The target is a NUDIX domain-containing protein from Nocardioides, possibly just one domain of the full chain. The binding site is a patch of strands and loops with a stretch of helix at one edge, and the binder is a helical miniprotein of 93 residues.

Target sequence: MAVDRSRIRVKAFAVLLHPDGTRHAVSRMSTTEHPTLHRPLGGSVELGEPALDAAVREIREELDATLVEPRLLGVLENVFTIDGELGHEVVFVHLGHLAEADAVPDEGRPFTDGDVPCWVEWRPVAGDPEVPLFPTGLQEMLEEHLARGRAARGT

Starting binder: DDDDDDDDRDIKNAEEYAQFIEFYMRFVNRVYEFLENGELSEEEKERIRKALERRLKFFERMAKRLKDHPEYEEYGEMFEKLIEAFKDLIEEL

Backbone model:
Amino acid sequence: MAVDRSRIRVKAFAVLLHPDGTRHAVSRMSTTEHPTLHRPLGGSVELGEPALDAAVREIREELDATLVEPRLLGVLENVFTIDGELGHEVVFVHLGHLAEADAVPDEGRPFTDGDVPCWVEWRPVAGDPEVPLFPTGLQEMLEEHLARGRAARGT
Amino acid sequence: DDDDDDDDRDIKNAEEYAQFIEFYMRFVNRVYEFLENGELSEEEKERIRKALERRLKFFERMAKRLKDHPEYEEYGEMFEKLIEAFKDLIEEL
């Protein structure tokens, strides 16, 4: 079904932590604006569907995998251009992990993010200076989450 | 809007176009590897095939646009090679 780009869309993403706790699964994509970029896995929230349930469903559909212990990390507004087309999304970001750790091999594998052929792989949660993470603000959200975890442990 | 630089924008990052094309050529090669090893389910094959078909339309538009400008013809030819690789892979999936 064609995406209606005249409207703001609602997405549910999952930050899928690696068992080592230092990486998360991402789609590696290439666009005419960014030769390499990362974004988390997930997809559109359907009418009547809670965003958390959409994240679970999307991970099942995309990886044939189970999103475990999902919880809402935050909400971001995402305004972007991909291949010359404007996009505008409200994104519910969830944190969790995969029951099937080998669903994303360490070397990555071919993948589709919606209708876009791409690559799924592991990205450092702390960041990658060479590959931007979208949506804008997500990397900061992850860094703030890590900082709170460290502060809680250090008291 | 001083004398639209859209054509110049399309090619002023020529290295980025080459990287974009190389990404997808690598993608094609890696899908063949997974296919040969029996590592793709029928659902995964179908999703990849549909994604390739959709992306192919974009490449066809890019190849045509770039070949209409003699100084950019090389990049148009690169997109055409990518189009051929996508079509071949689609037939295998």
């Amino acid at each position: 079904m064609a995406v209606d780009r005249s409207r703001i869309r609602v997405k549910a993403f999952a930050v899928l932590l690696h068992p080592d706790g230092t990486r998360h699964a991402v789609s590696r994509m290439s666009t005419t604006e960014h030769p390499t970029l990362h974004r988390p896995l997930g997809g559109s929230v359907e009418l009547g569907e809670p965003a958390l349930d959409a994240a679970v469903r999307e991970i099942r559909e995309e990886l044939d995998a189970t999103l475990v212990e999902p919880r809402l990390l935050g909400v971001l507004e995402n305004v972007f251009t991909i291949d010359g087309e404007l996009g505008h999304e409200v994104v519910f970001v969830h944190l969790g992990h995969l029951a099937e750790a080998d669903a994303v091999p360490d070397e990555g594998r071919p993948f589709t993010d919606g209708d876009v052929p791409c690559w799924v792989e592991w990205r450092p949660v702390a960041g990658d200076p060479e590959v931007p993470l979208f949506p804008t603000g997500l990397q900061e959200m992850l860094e703030e989450h890590l900082a709170r975890g460290r502060a809680a442990r250090g008291t | 809007d001083d004398d639209d630089d859209d054509d110049d924008r399309d090619i002023k990052n020529a290295e980025e176009y080459a990287q974009f094309i190389e990404f997808y050529m690598r993608f094609v090669n890696r899908v063949y590897e997974f296919l040969e090893n029996g590592e793709l389910s029928e659902e995964e094959k179908e999703r990849i095939r549909k994604a390739l078909e959709r992306r192919l339309k974009f490449f066809e538009r890019m190849a045509k646009r770039l070949k209409d400008h003699p100084e950019y013809e090389e990049y148009g030819e690169m997109f055409e090679k990518l189009i051929e690789a996508f079509k071949d892979l689609i037939e295998e999936l």

The binder's first two helices meet the target around its R28 to P35 and R109 to W119 segments. Below, target residues are labelled as such, and all others are the binder's. Each mutant is built on the baseline, the best design so far. All structures and outcomes are model predictions, plausible but never checked by experiment.

## Mutant 1: E16G/R54K

E16G/R54K is computed to bind more weakly. E16 rests on target P35 and R54 forms a salt bridge with target D115, but neither replacement keeps a steady contact. The binder shifts, pulling F20 off target S30, T31 and T32. Glycine may loosen helix 1, though either mutation could be responsible.

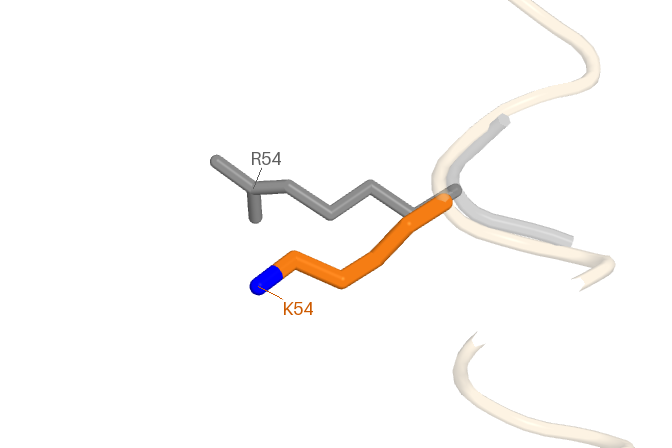
R54K, with the old binder laid onto the new pose and no target residue close enough to draw; close-ups show old side chains in gray, new ones in orange and target residues in blue. Only one of the repeated predictions is pictured each time, with dashes for its possible hydrogen bonds; some don't hold up in repeat predictions, and the text doesn't count them.

## Mutant 2: E16G/F23Y

Swapping in E16G/F23Y is predicted to leave a much weaker binder, with no reliable docked position. F23 normally lies against target R28, M29 and S30. An added hydroxyl may fit poorly there, but E16G, which removes the contact with target P35, is just as suspect.

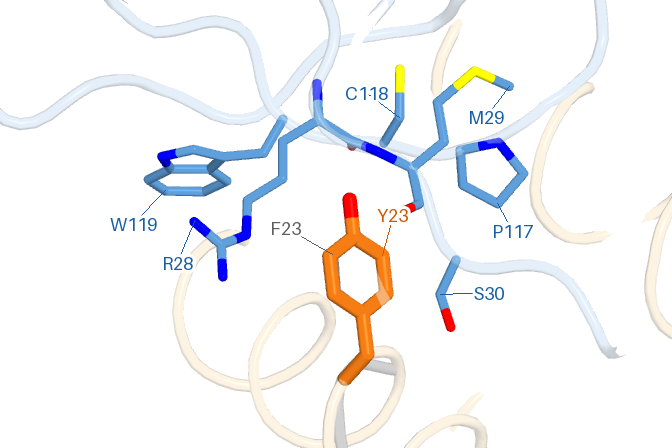
F23Y laid onto the earlier pose, beside target R28 to S30 and P117 to W119.

## Mutant 3: I48F

With I48F installed, the binder is expected to be superior. On helix 2, I48 only grazes target P110 and T112, whereas phenylalanine settles against both and against target F111. The larger ring probably fills spare room, outweighing the loss of E39's backbone hydrogen bond to target R109. This becomes the baseline.

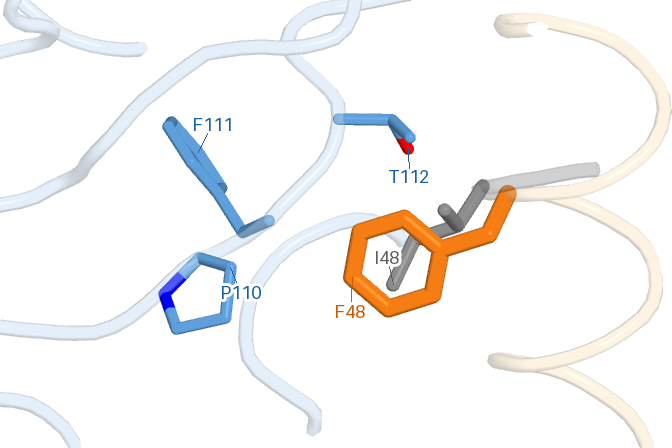
I48F with target P110, F111 and T112.

## Mutant 4: R30Y/F34I/R54Y

R30Y/F34I/R54Y gives far weaker computed binding, and the model cannot place it with confidence. In the baseline, R30 leans on target P110 and W119, F34 covers target R109 and P110, and R54 pairs with target D115. Losing two positive charges and a ring together makes the cause hard to assign.

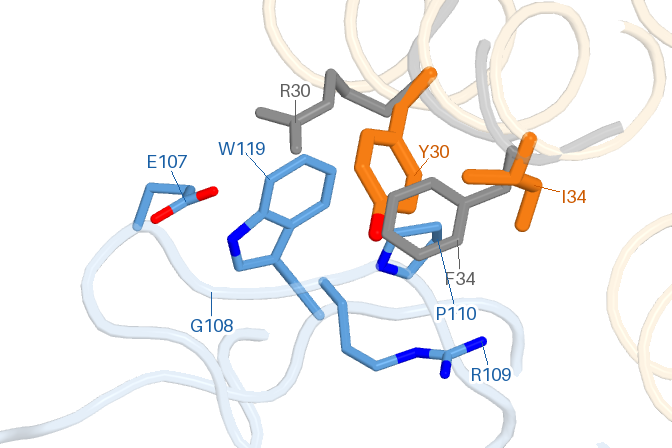
R30Y and F34I laid onto the earlier pose, near target E107 to P110 and W119.

## Mutant 5: Y24V

Y24V should leave a much weaker binder, according to the model, which finds no convincing complex. Y24 reaches from helix 1 to target P117, and aromatic rings pack well on proline. Valine is probably too short to do the same, and it is also a poorer helix former.

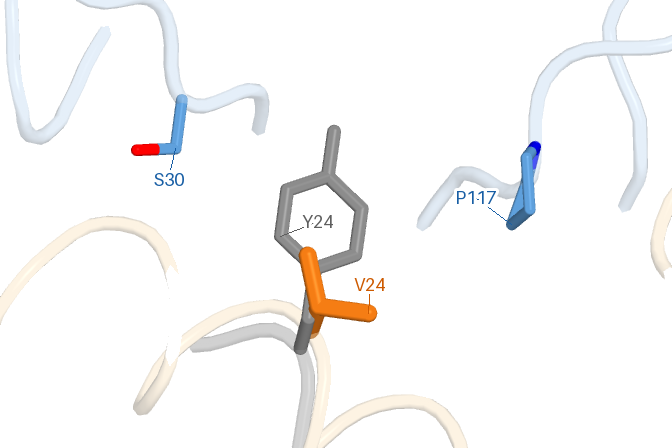
Y24V with target S30 and P117.

## Mutant 6: R9M/A51D/R55I

R9M/A51D/R55I is predicted to be inferior. The binder docks differently: position 51 leaves target D115 and P117 for target R28 and W119, forming a salt bridge with the arginine. Position 55 trades target D83 and P117 for target R109, and position 9 loses its faint contacts. Placing an aspartate beside target D115 may help drive the move.

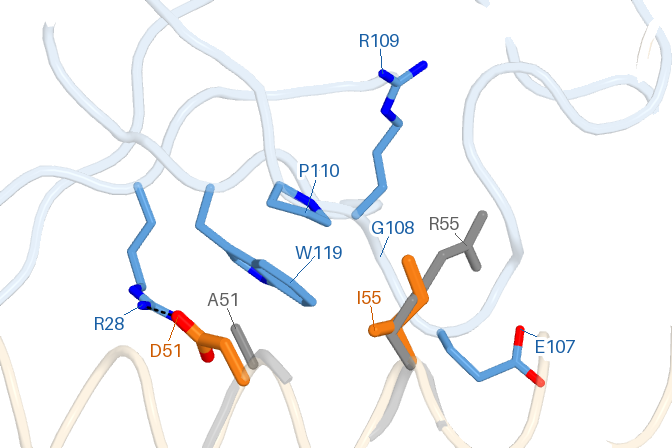
R55I and A51D, with the old binder laid onto the new pose, near target R28, E107 to P110 and W119.

## Mutant 7: F34Y/E44M/R54K

For F34Y/E44M/R54K, the calculation gives tighter binding. Y34 stays on target R109 but leaves target P110, M44 exchanges a salt bridge with target R109 for packing on target D64, and K54 preserves the bridge to target D115. Helix 1 shifts away from target S30, T31 and P35, bringing F23 and R26 onto target W119. No single mutation can take the credit, and all three enter the baseline.

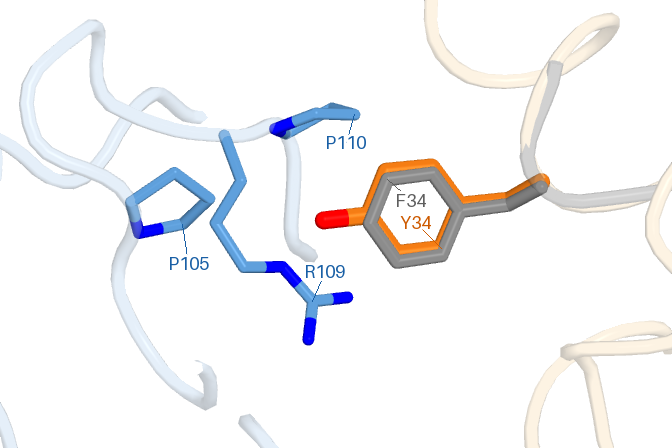
F34Y, with the old binder laid onto the new pose, near target P105, R109 and P110.

## Mutant 8: R30Y/V31I/A51L

Introducing R30Y/V31I/A51L is expected to weaken binding sharply, and no dependable pose emerges. Baseline R30 forms a salt bridge with target E107, which tyrosine cannot reproduce. V31 already touches target P110 and A51 sits against target T112, D115 and P117, so extra bulk at either could add crowding.

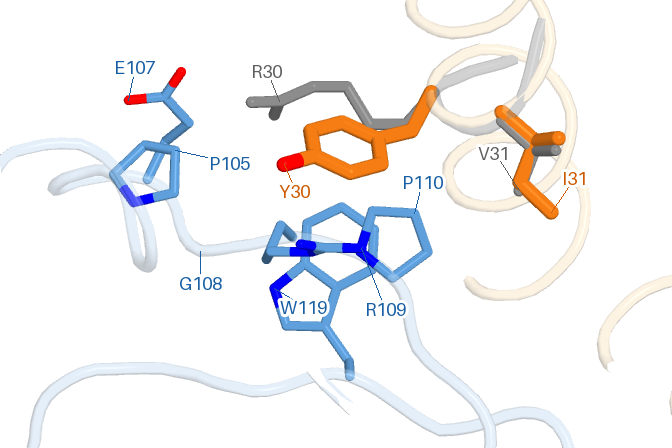
R30Y and V31I laid onto the earlier pose, near target P105, E107 to P110 and W119.

## Mutant 9: F23M/M44K

With F23M/M44K, the modelled binder is inferior. M23 keeps target W119 but swaps target C118 for target R28, while K44 turns packing on target D64 into a salt bridge. In the shifted pose, Y34 leaves target R109 and R47 loses its hydrogen bond to the backbone of target T112. The new charge pair apparently does not make up for the losses.

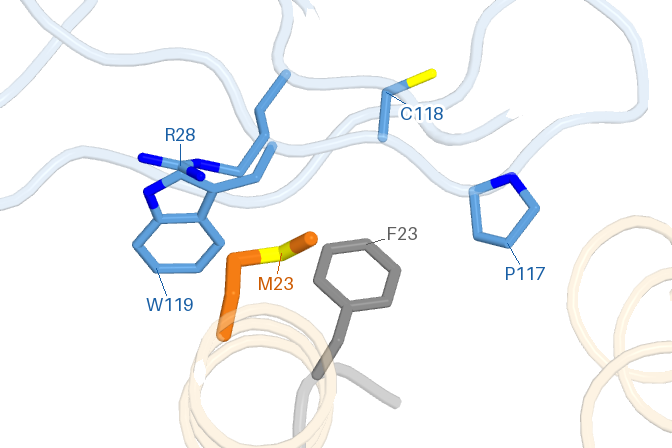
F23M with target R28, P117, C118 and W119.

## Mutant 10: F27L

Computed binding is weaker for F27L. F27, in the middle of helix 1, spans target P110, P117 and C118, but leucine reaches only the last two. The binder shifts and Y24 comes off target P117. With these neighbours, the smaller side chain seems to leave the patch underfilled.

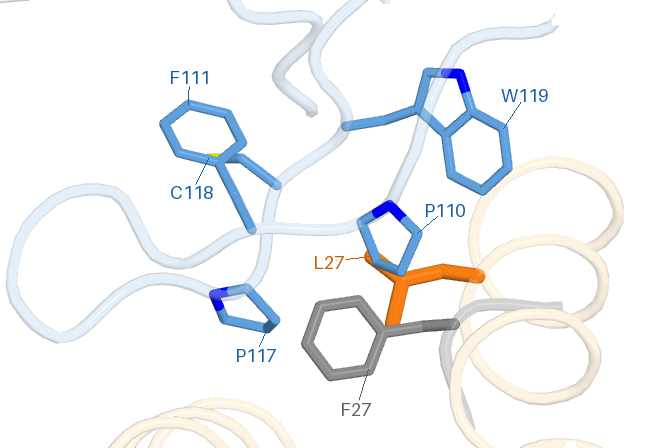
F27L with target P110, F111, P117, C118 and W119.

## Mutant 11: D8Y/R47A

Swapping in D8Y/R47A is predicted to produce a far weaker binder. R47 extends from helix 2 to hydrogen bond with the backbone of target E61 and with target T112, while alanine merely brushes the threonine. Position 8 has no steady contact before or after, so losing the arginine is the likelier cause.

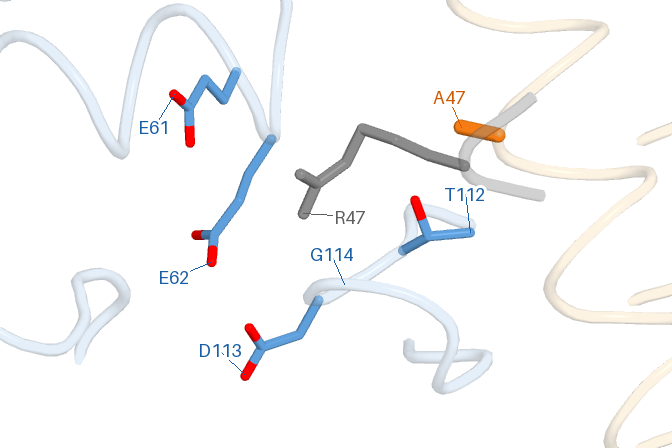
R47A with target E61, E62, T112, D113 and G114.

## Mutant 12: F23R/R30Q/A51G

F23R/R30Q/A51G is expected to be greatly inferior, and its placement is unreliable. Arginine replaces a ring lying on target C118 and W119, glutamine gives up the salt bridge to target E107, and glycine removes the methyl group facing target P117. Any of these could be costly.

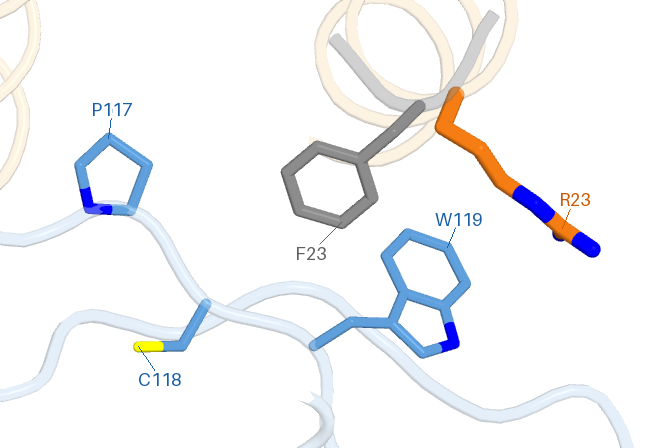
F23R laid onto the earlier pose, beside target P117, C118 and W119.

## Mutant 13: F27L/V31S

F27L/V31S is computed to bind more tightly. L27 again gives up target P110, but now adds target W119 to its contacts with target P117 and C118. S31 touches target P110 more lightly than valine did. Helix 1 resettles, with Y17 on target T32, Q19 on target P35 and F23 on target R28.

Since F27L alone lowers predicted binding, V31S makes the difference in this pairing, perhaps by giving leucine room to seat differently. Both are carried forward.

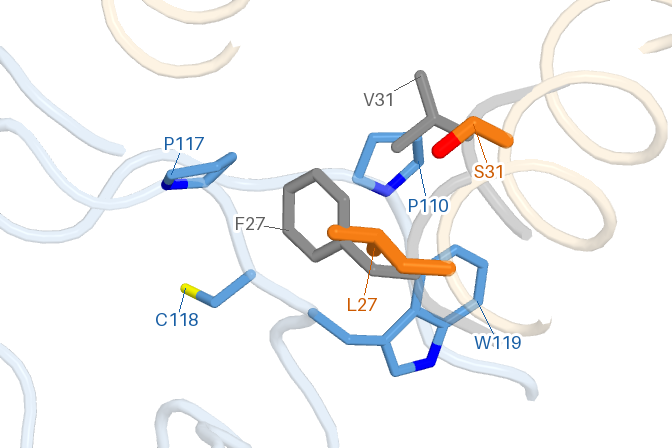
F27L and V31S, with the old binder laid onto the new pose, near target P110, P117, C118 and W119.

## Mutant 14: D10I/F23H

D10I/F23H leaves an about equally good binder in the model. Histidine lies on target R28, M29 and S30 just as phenylalanine does, suggesting that a more polar ring can serve here. Position 10, in the opening loop, makes no steady contact either way. The baseline stays.

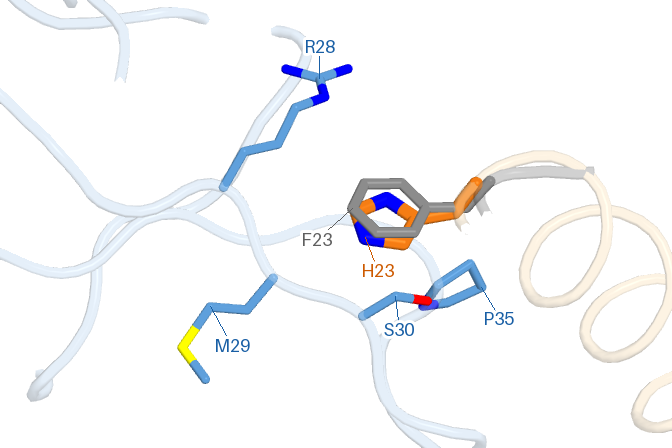
F23H with target R28, M29, S30 and P35.

## Mutant 15: K12R/R55K/E91A

With K12R/R55K/E91A installed, predicted binding is roughly equivalent. K55 still packs on target P117 but drops the salt bridge to target D83, which therefore looks dispensable. Positions 12 and 91 have no steady hold on the target, and the baseline is unchanged.

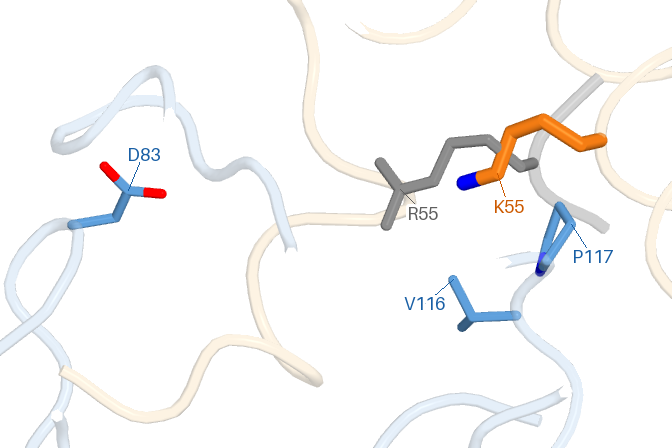
R55K with target D83, V116 and P117.

## Mutant 16: F23H/V28A

The computed result for F23H/V28A is tighter binding. H23 keeps target M29 and S30 but releases target R28, and position 28 makes no steady contact in either form. As the pose shifts, R9 gains a salt bridge to target D83 and R30 moves clear of the like-charged target R28, though R26 moves in.

F23H is about neutral alongside D10I, so V28A may be helping indirectly, through the binder's own packing. It is never tested alone, and the pair joins the baseline.

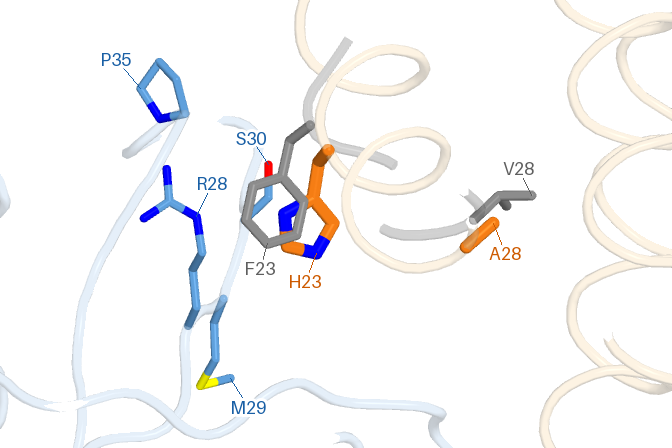
F23H and V28A with target R28, M29, S30 and P35.

## Mutant 17: E92M

E92M is predicted to leave the binder about as good as before. The position lies at the end of helix 3, where neither glutamate nor methionine steadily touches the target. The mutation is not kept.

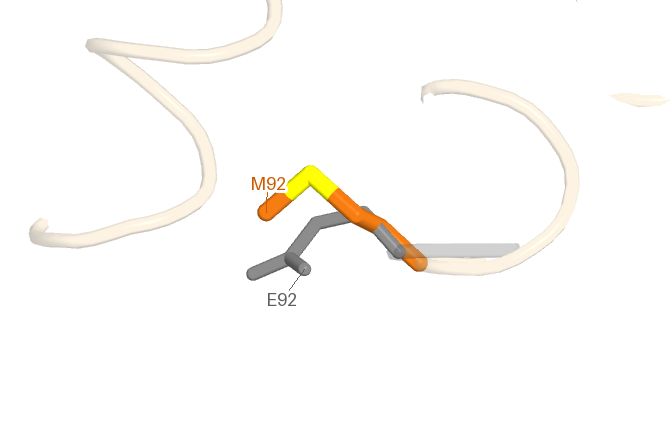
E92M, with no target residue close enough to draw.

## Mutant 18: K45A/K81E

K45A/K81E is expected to be a roughly equivalent binder. Neither position, on helices 2 and 3 respectively, engages the target before or after. R9 loses its salt bridge to target D83 at no evident cost, and the baseline stands.

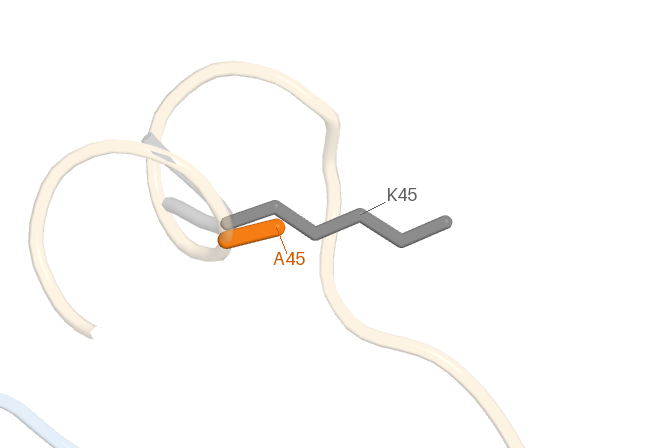
K45A, with no target residue close enough to draw.

## What this target wants

The best design is mutant 16, which differs from the start by F23H/F27L/V28A/V31S/F34Y/E44M/I48F/R54K. It is predicted to bind far better than the starting binder, with a confidently modelled interface.

Final binder: DDDDDDDDRDIKNAEEYAQFIEHYMRLANRSYEYLENGELSEEMKERFRKALEKRLKFFERMAKRLKDHPEYEEYGEMFEKLIEAFKDLIEEL

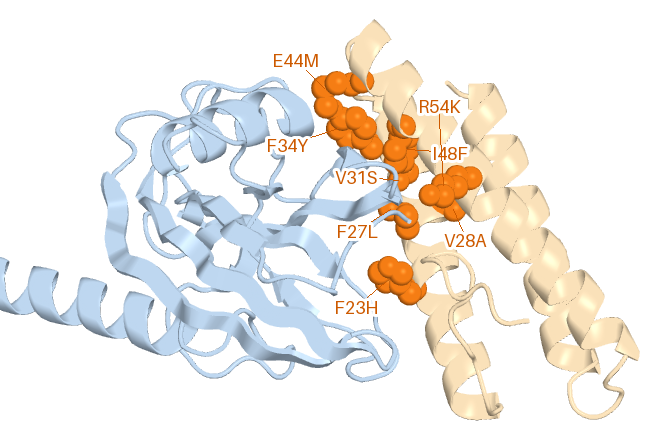
The final complex, with the target in pale blue, the binder in pale orange and side chains that differ from the start as orange spheres.

The predictions favor close nonpolar packing around target P110, F111 and P117 to W119. The clearest single gain is phenylalanine at 48. Leucine at 27 is favored when paired with serine at 31, and a small alanine at 51 lets helix 2 lie against the target. At the edges, the model accepts phenylalanine or histidine at 23, tyrosine at 34 and methionine at 44.

Around that core, the predictions favor long, positively charged side chains: arginine at 47 for the backbone of target E61, arginine at 30 near target E107 and W119, and lysine or arginine at 54 for target D115. Salt bridges to target D83 appear optional, and the tested positions on helix 3 matter little.

The model argues against valine at 24, even though Y24 has no steady contact in the final pose, and against leucine at 27 while 31 remains valine. Replacing R30, R47 or A51, or putting glycine at 16, also accompanies weaker predicted binding every time, although always alongside other mutations.